# Shaping a nanobody against a DUF4174 protein

A loop aspartate sits just beyond a short helix in the target, a DUF4174 domain-containing protein from the Chryseobacterium group. It shares the binding site with accessible backbone groups and several hydrophobic side chains.

Target: MILIFGSSKISAQKVYYTKFKNDADLVIYITKDKSKADLIVKKVSHNDEVKPGFWKEAKLEADAELIVFISKQNTTDIKKVYFTKFGDEVKF

Starting nanobody: QLQLVESGGGLVQPGGSLRLSCEASGFTFSIANMAWYRQAPGKQRELVAFINRLGSTNYADSVKGRFTISRDNAKNTVYLQMNSLRPEDTAIYYCAKVYWFNGVIVVSYWGKGTPVTVSS

Backbone model:
Amino acid sequence: MILIFGSSKISAQKVYYTKFKNDADLVIYITKDKSKADLIVKKVSHNDEVKPGFWKEAKLEADAELIVFISKQNTTDIKKVYFTKFGDEVKF
Amino acid sequence: QLQLVESGGGLVQPGGSLRLSCEASGFTFSIANMAWYRQAPGKQRELVAFINRLGSTNYADSVKGRFTISRDNAKNTVYLQMNSLRPEDTAIYYCAKVYWFNGVIVVSYWGKGTPVTVSS
């Protein structure tokens, strides 16, 4: 557990979706089964909605806090993400 | 495919200086967040210095004012300049590719490590 830097920022995740797995901070599989998800995330479109677990897509890699690769393969060790429409379901 | 190769470690007297280098390959270095960690014998690996994709830096309190992290995107290299070295800085130093996740730094890839010994 780090803690030196982690709690100083309240910013949520502006996320860039990369086509290159090796550039990603996080490799995820999108699941349609909420009960199997490691993370439950809500997509948002406005900056004032951005907070932990509320992801807004960044237009440029340099603007992103998190660079994500979406895998088509559901392997055992992959981080499984369910996208919810309801903010009270977010588990991040 | 991904590689982080550290160099520049060695034996140095207290008060001396070393510059560590970490050459990266297999990913787009200019958009990566990078860090240096260290592990002293019998201790847990700890964060020393962090540099984000835009060049902003943070340091552990124990090294502030003595160590400087920097990056050269043209050479795919991150550096750790270590000045005023002390025996307690003795450790294996690891280059790491990292990211922020929910307020914490997470390591996505570790380098092989380069040993640093500060001793008379």
């Amino acid at each position: 557990m780090i803690l030196i830097f982690g709690s100083s920022k309240i910013s949520a995740q502006k996320v860039y979706y990369t086509k290159f797995k090796n550039d990603a901070d996080l490799v995820i599989y999108i699941t349609k089964d909420k009960s199997k998800a490691d993370l439950i995330v809500k997509k948002v479109s406005h900056n004032d909605e951005v907070k932990p677990g509320f992801w807004k897509e960044a237009k440029l890699e340099a603007d992103a806090e998190l660079i994500v690769f979406i895998s088509k393969q559901n392997t055992t060790d992959i981080k499984k993400v369910y996208f919810t429409k309801f903010g009270d379901e977010v588990k991040f | 495919q991904l590689q982080l190769v550290e160099s520049g470690g060695g034996l140095v007297q207290p008060g001396g200086s070393l510059r560590l280098s970490c050459e990266a390959s297999g990913f787009t270095f200019s958009i990566a967040n990078m860090a240096w960690y260290r592990q002293a014998p019998g201790k847990q690996r700890e964060l020393v210095a962090f540099i984000n994709r835009l060049g902003s830096t943070n340091y552990a309190d124990s090294v502030k004012g003595r160590f400087t992290i920097s990056r050269d995107n043209a050479k795919n290299t991150v550096y750790l300049q270590m000045n005023s070295l002390r025996p307690e800085d003795t450790a294996i130093y690891y280059c790491a590719k990292v990211y922020w996740f929910n307020g914490v730094i997470v390591v996505s890839y570790w380098g092989k490590g380069t040993p640093v010994t500060v001793s008379s």

All structures and binding outcomes here are computed predictions, not measurements. Each mutant is built on and compared with the incumbent, the best design so far. Numbering runs sequentially along each chain, and residues belong to the nanobody unless assigned to the target.

## Mutant 1

p.Gly26Ser/p.Asn58Phe/p.Asn102Ile is predicted to leave binding about the same. Ser26 in CDR1 keeps the backbone hydrogen bond to target Asn22, and Phe58 in CDR2 still rests against target Phe5. In CDR3, Ile102 retains packing on target Phe92 but loses the hydrogen bond to its backbone. The starting design stays.

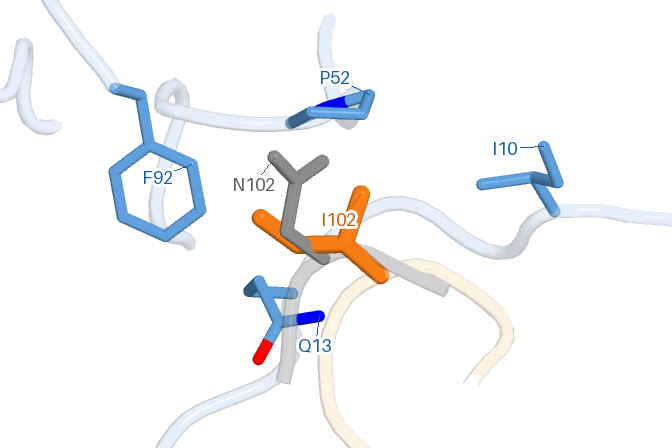
p.Asn102Ile near target Gln13, Pro52 and Phe92, with the old side chain gray, the new one orange and target residues blue. Here and below, any dashes link polar atoms that lie close in one sampled model; only those that persist from model to model count as bonds in the text.

## Mutant 2

p.Arg53Trp/p.Tyr99His/p.Gly103Leu is expected to hurt badly and is discarded. It has no reliable pose. In the incumbent, Arg53 in CDR2 forms a salt bridge with target Asp25, which tryptophan cannot do, but the two CDR3 substitutions may share the blame.

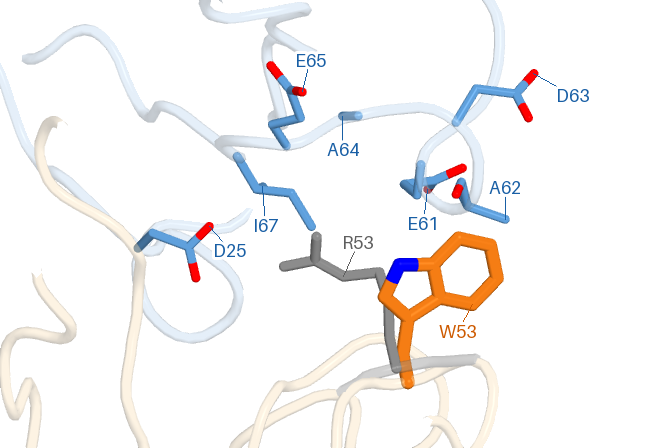
p.Arg53Trp laid onto the earlier pose, near target Asp25, Ala62 and Ile67.

## Mutant 3

Alone, p.Tyr99His is predicted to impair binding, so tyrosine stays. Its ring lies against target Asp25 and Leu66. A smaller, more polar histidine may cover that surface less well, though its placement is uncertain.

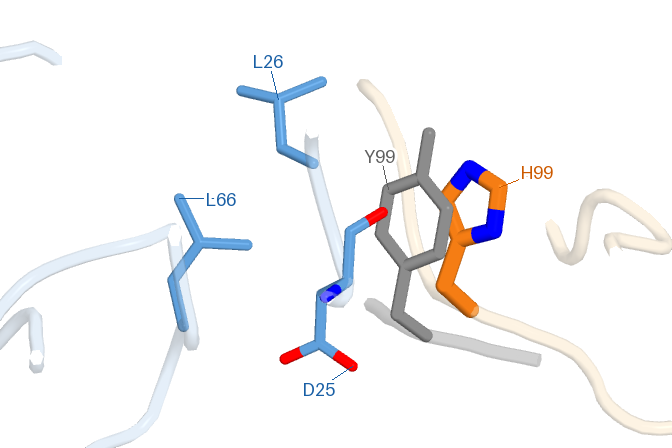
p.Tyr99His beside target Asp25, Leu26 and Leu66.

## Mutant 4

The p.Arg53Ile/p.Asn102Leu/p.Ile105Phe mutant is predicted to bind more weakly and is dropped. No dependable pose emerges. Aliphatic side chains cannot reproduce the polar bonds of Arg53 and Asn102, a plausible cost, but no substitution is isolated.

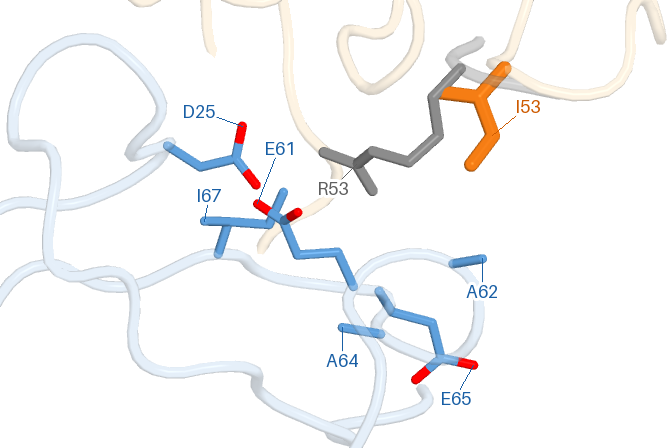
p.Arg53Ile near target Asp25, Ala64 and Ile67.

## Mutant 5

p.Lys97Arg/p.Asn102Gly/p.Ser108Asn is predicted to improve binding. Lys97 donates a hydrogen bond to the target backbone at Ala24, whereas arginine's broader head also reaches target Asn22. Ser108 only grazes target Asp25, while Asn108 packs against it and bonds to its backbone. These gains may outweigh the hold on target Phe92 that Gly102 gives up. All three CDR3 substitutions enter the incumbent.

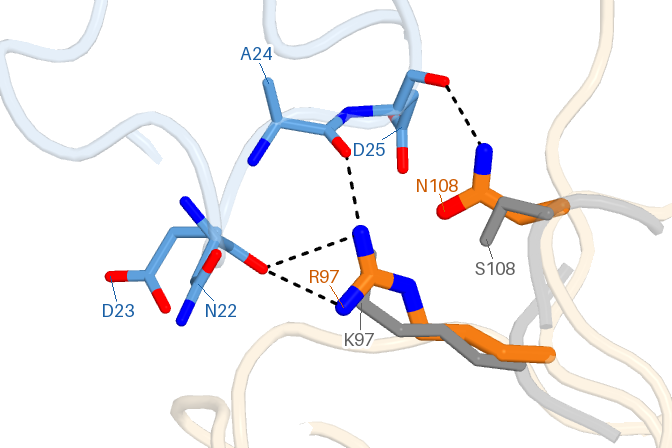
p.Lys97Arg/p.Ser108Asn along target Asn22 through Asp25.

## Mutant 6

p.Arg97His/p.Val104Ile/p.Asn108Ile is predicted to be very harmful and is set aside. The complex cannot be placed confidently. Histidine probably lacks arginine's reach, and the Ile108 side chain cannot bond to target Asp25. The effect at position 104, previously against target Ile2 and Ile4, is unclear.

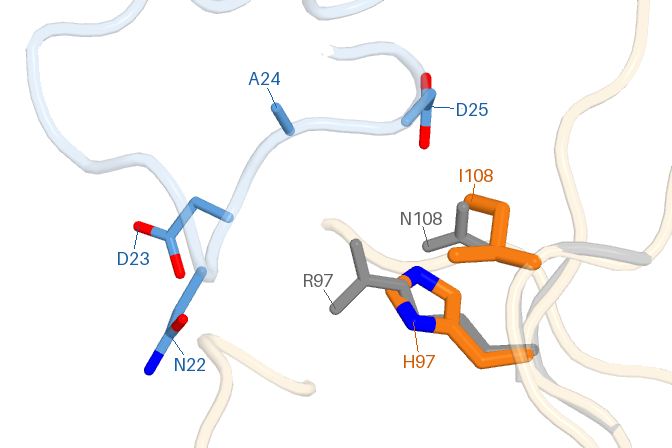
p.Arg97His/p.Asn108Ile laid onto the earlier pose, beside target Asn22 through Asp25.

## Mutant 7

p.Phe101Leu is predicted to be harmless, without a gain, and is not kept. This CDR3 phenylalanine touches target Leu26, Leu39, Leu66 and Phe92, while leucine retains only the last. Leu47 and Asn108 lose packing too, so the contacts do not explain the tolerance.

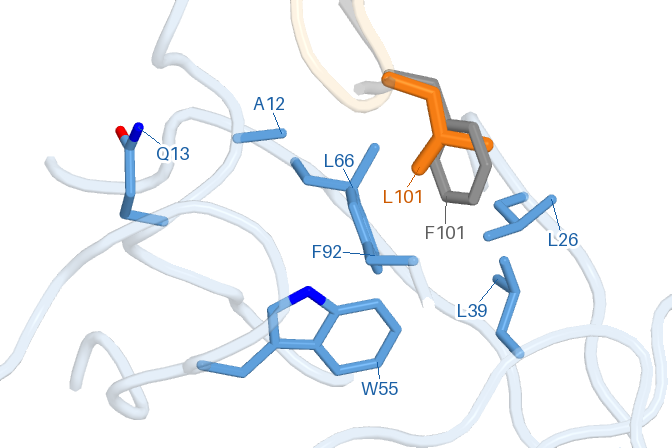
p.Phe101Leu among target Leu26, Leu39, Leu66 and Phe92.

## Mutant 8

With p.Tyr59Ala/p.Arg97Glu/p.Tyr99Phe, the nanobody is predicted to bind far more weakly, and the incumbent stands. The pose is unresolved, but Glu97 would bring negative charge toward target Asp23 and Asp25. Losing the Tyr99 hydroxyl or the CDR2 ring of Tyr59, which brushes target Phe5, could also contribute.

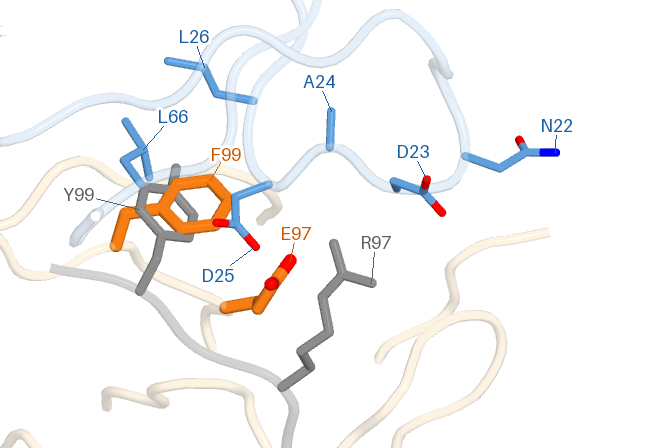
p.Arg97Glu/p.Tyr99Phe near target Asp23, Asp25 and Leu66.

## Mutant 9

p.Leu54Tyr/p.Phe101Leu/p.Ile105Phe is expected to help. In CDR2, Tyr54 bonds to the backbone of target Ala62, where leucine has no lasting contact. In CDR3, Phe105 turns a glancing touch into packing against target Ile4 and Phe5, and Leu101 keeps target Leu66 and Phe92.

The pose shifts, and the salt bridge to target Asp25 passes from Arg53 to Arg97, which also trades its bond to the target backbone at Ala24 for one at Asp23. All three substitutions carry forward and share the credit.

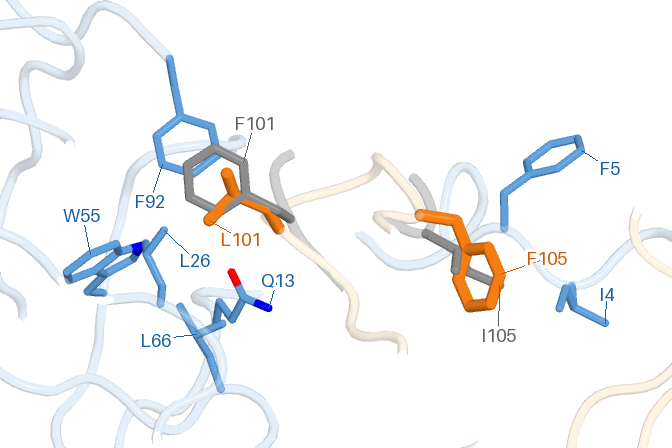
p.Phe101Leu/p.Ile105Phe with target Ile4, Phe5, Leu66 and Phe92.

## Mutant 10

p.Arg53Asn is predicted to impair binding severely, so arginine remains. It bonds to the target backbone at both Glu61 and Ala64, whereas asparagine reaches only target Ala62. The pose moves, and Leu2, Leu47 and Asn108 lose contacts, suggesting that the long side chain helps orient the nanobody.

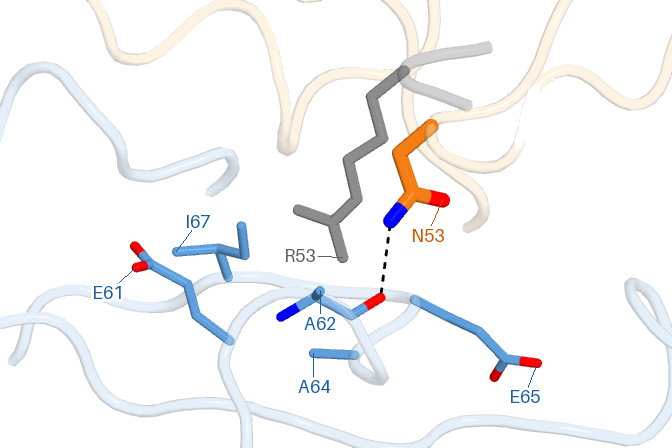
p.Arg53Asn beside target Glu61, Ala62 and Ala64.

## Mutant 11

The p.Gly103Asp mutant is predicted to bind more tightly and becomes the incumbent. This CDR3 glycine skims target Phe5 and Gly6, and aspartate merely skims target Pro52. Direct contacts do not explain the gain, though aspartate might restrict the loop's flexibility.

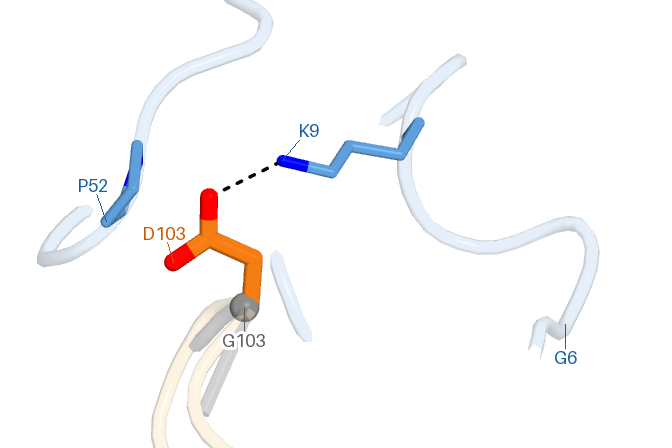
p.Gly103Asp near target Gly6, Lys9 and Pro52.

## Mutant 12

p.Ile31Leu/p.Arg97Lys/p.Tyr99Leu is expected to hurt greatly and is rejected. With no trustworthy pose, only the old contacts offer clues. The substitutions may disturb CDR1 packing by Ile31 on target Asp23, Glu61 and Ile67, as well as the grip of Arg97 and Tyr99 on target Asp25.

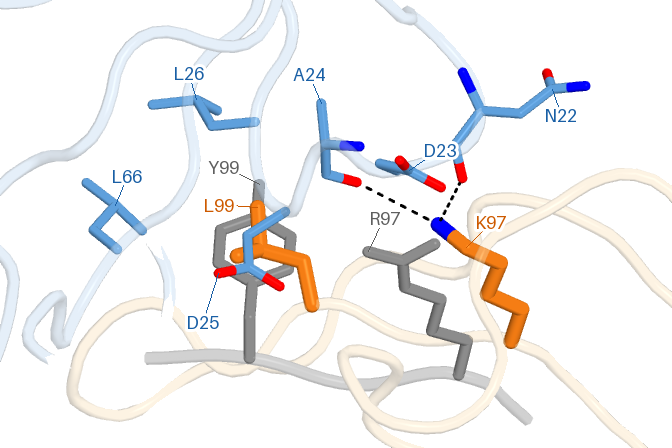
p.Arg97Lys/p.Tyr99Leu near target Asp23, Asp25 and Leu66.

## Mutant 13

p.Leu101Phe/p.Asp103Gly/p.Asn108Ser is predicted to be strongly harmful and goes no further. Phe101 regains target Leu39, but Ser108 loses the bond to the backbone of target Ala24 and most contact with target Asp25. Arg53 and Gly102 each lose a hydrogen bond as well. Given mutant 11, removing Asp103 probably contributes.

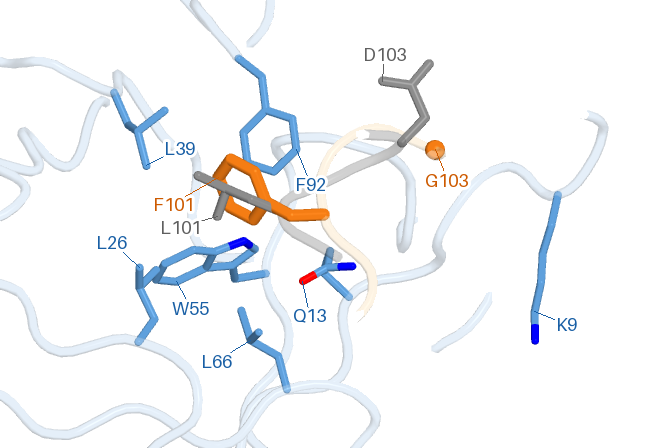
p.Leu101Phe/p.Asp103Gly near target Lys9, Leu39 and Phe92.

## Mutant 14

The p.Arg97Lys/p.Gly102Asn/p.Asn108Ser mutant is predicted to bind much more weakly, leaving the incumbent in place. Lys97 preserves the salt bridge, yet bonds to the target backbone at Asp23, Ala24 and Glu61 disappear. New packing by Asn102 on target Gln13, Pro52 and Phe92 apparently cannot compensate.

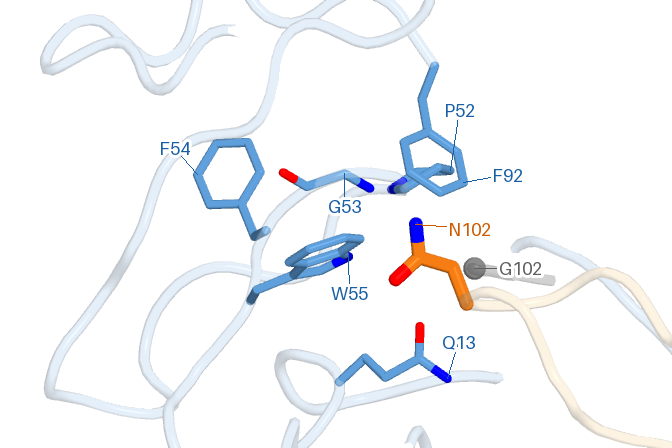
p.Gly102Asn among target Gln13, Pro52 and Phe92.

## Mutant 15

p.Phe105Ile is expected to hurt, and phenylalanine is retained. The ring rests on target Ile4, while isoleucine finds no stable partner, probably for lack of reach. Arg53 also loses its bond to target Glu61.

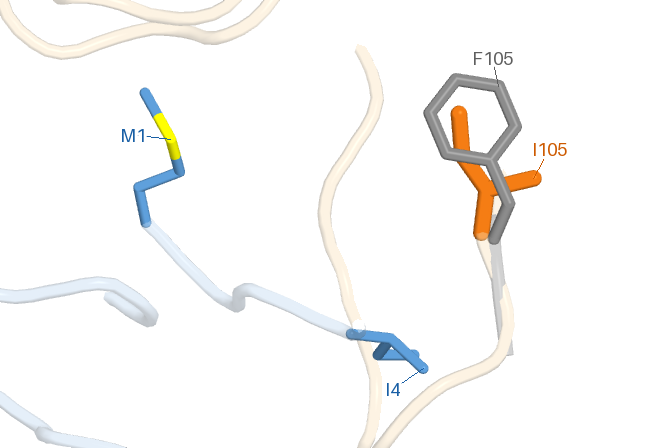
p.Phe105Ile beside target Met1 and Ile4.

## Mutant 16

p.Gly102Ala is predicted to impair binding and is not adopted. Alanine gains packing on target Pro52 and Phe92 but loses glycine's backbone hydrogen bond to target Gln13. That bond may be worth more than the packing. Since Asn102 keeps it in mutant 14, size alone cannot explain its loss.

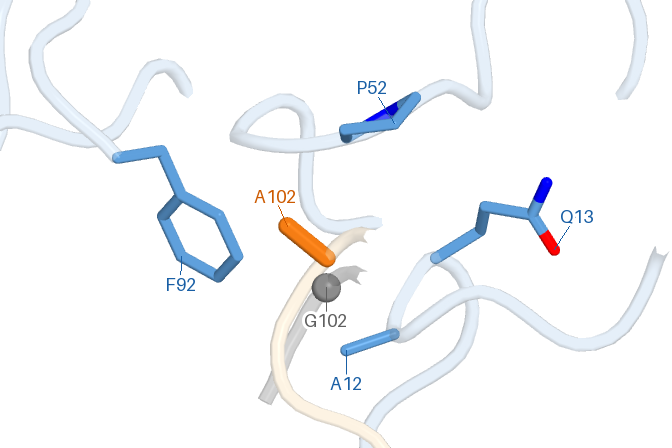
p.Gly102Ala near target Gln13, Pro52 and Phe92.

## Mutant 17

p.Arg97Lys/p.Leu101Phe/p.Asp103Leu is predicted to be very harmful, so the incumbent holds. Phe101 adds target Leu26 and Leu39, and Leu103 meets target Ile10. However, positions 97, 53 and 102 lose hydrogen bonds to target Asp23, Glu61 and Gln13, respectively. Extra hydrophobic contact seems a poor exchange.

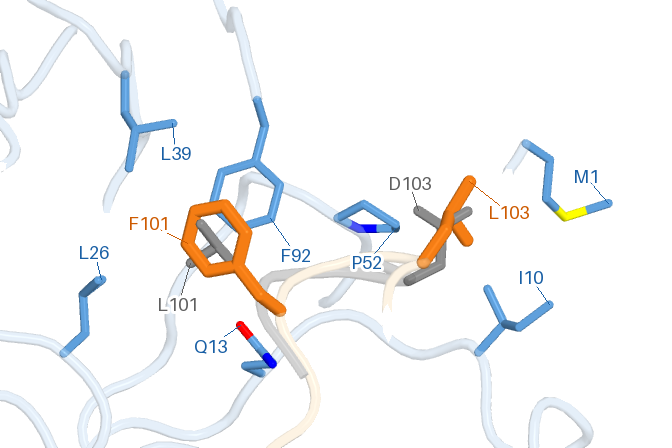
p.Leu101Phe/p.Asp103Leu with target Ile10, Leu26, Leu39 and Phe92.

## What this target wants

The best design is mutant 11: QLQLVESGGGLVQPGGSLRLSCEASGFTFSIANMAWYRQAPGKQRELVAFINRYGSTNYADSVKGRFTISRDNAKNTVYLQMNSLRPEDTAIYYCARVYWLGDVFVVNYWGKGTPVTVSS

It carries p.Leu54Tyr/p.Lys97Arg/p.Phe101Leu/p.Asn102Gly/p.Gly103Asp/p.Ile105Phe/p.Ser108Asn and is predicted to bind far more tightly than the start, with moderate confidence in the modelled interface.

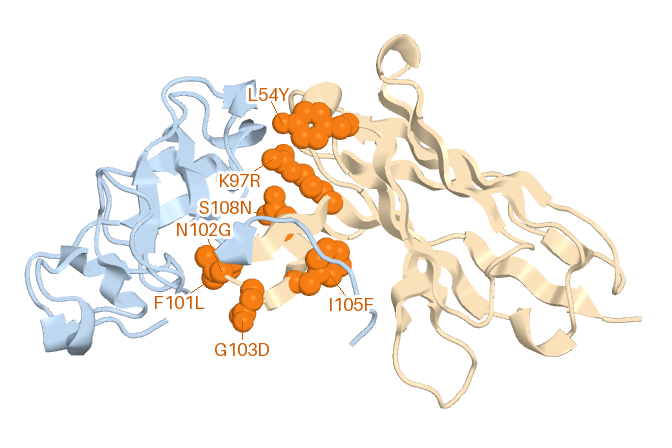
The final complex, with the target pale blue, the nanobody pale orange and side chains changed from the start as orange spheres.

The predictions favor a binder that surrounds target Asp25 and bonds to accessible backbone. Arg97 supplies the charge, Tyr99 an aromatic face and Asn108 an amide, while Gly26 and Thr28 bond to target Asn22 and Asp23 and Ile31 packs alongside. The long hydrogen-bond donors Arg53 and Tyr54 hold the target backbone from Glu61 to Ala64.

On the hydrophobic side, the predictions favor aromatic Phe105 against target Ile4, while Leu101 suffices against target Phe92. They prefer glycine to alanine at 102 and, for unclear reasons, aspartate to glycine at 103. They argue against shortening either arginine, replacing Tyr99, or adding hydrophobic bulk at the expense of hydrogen bonds.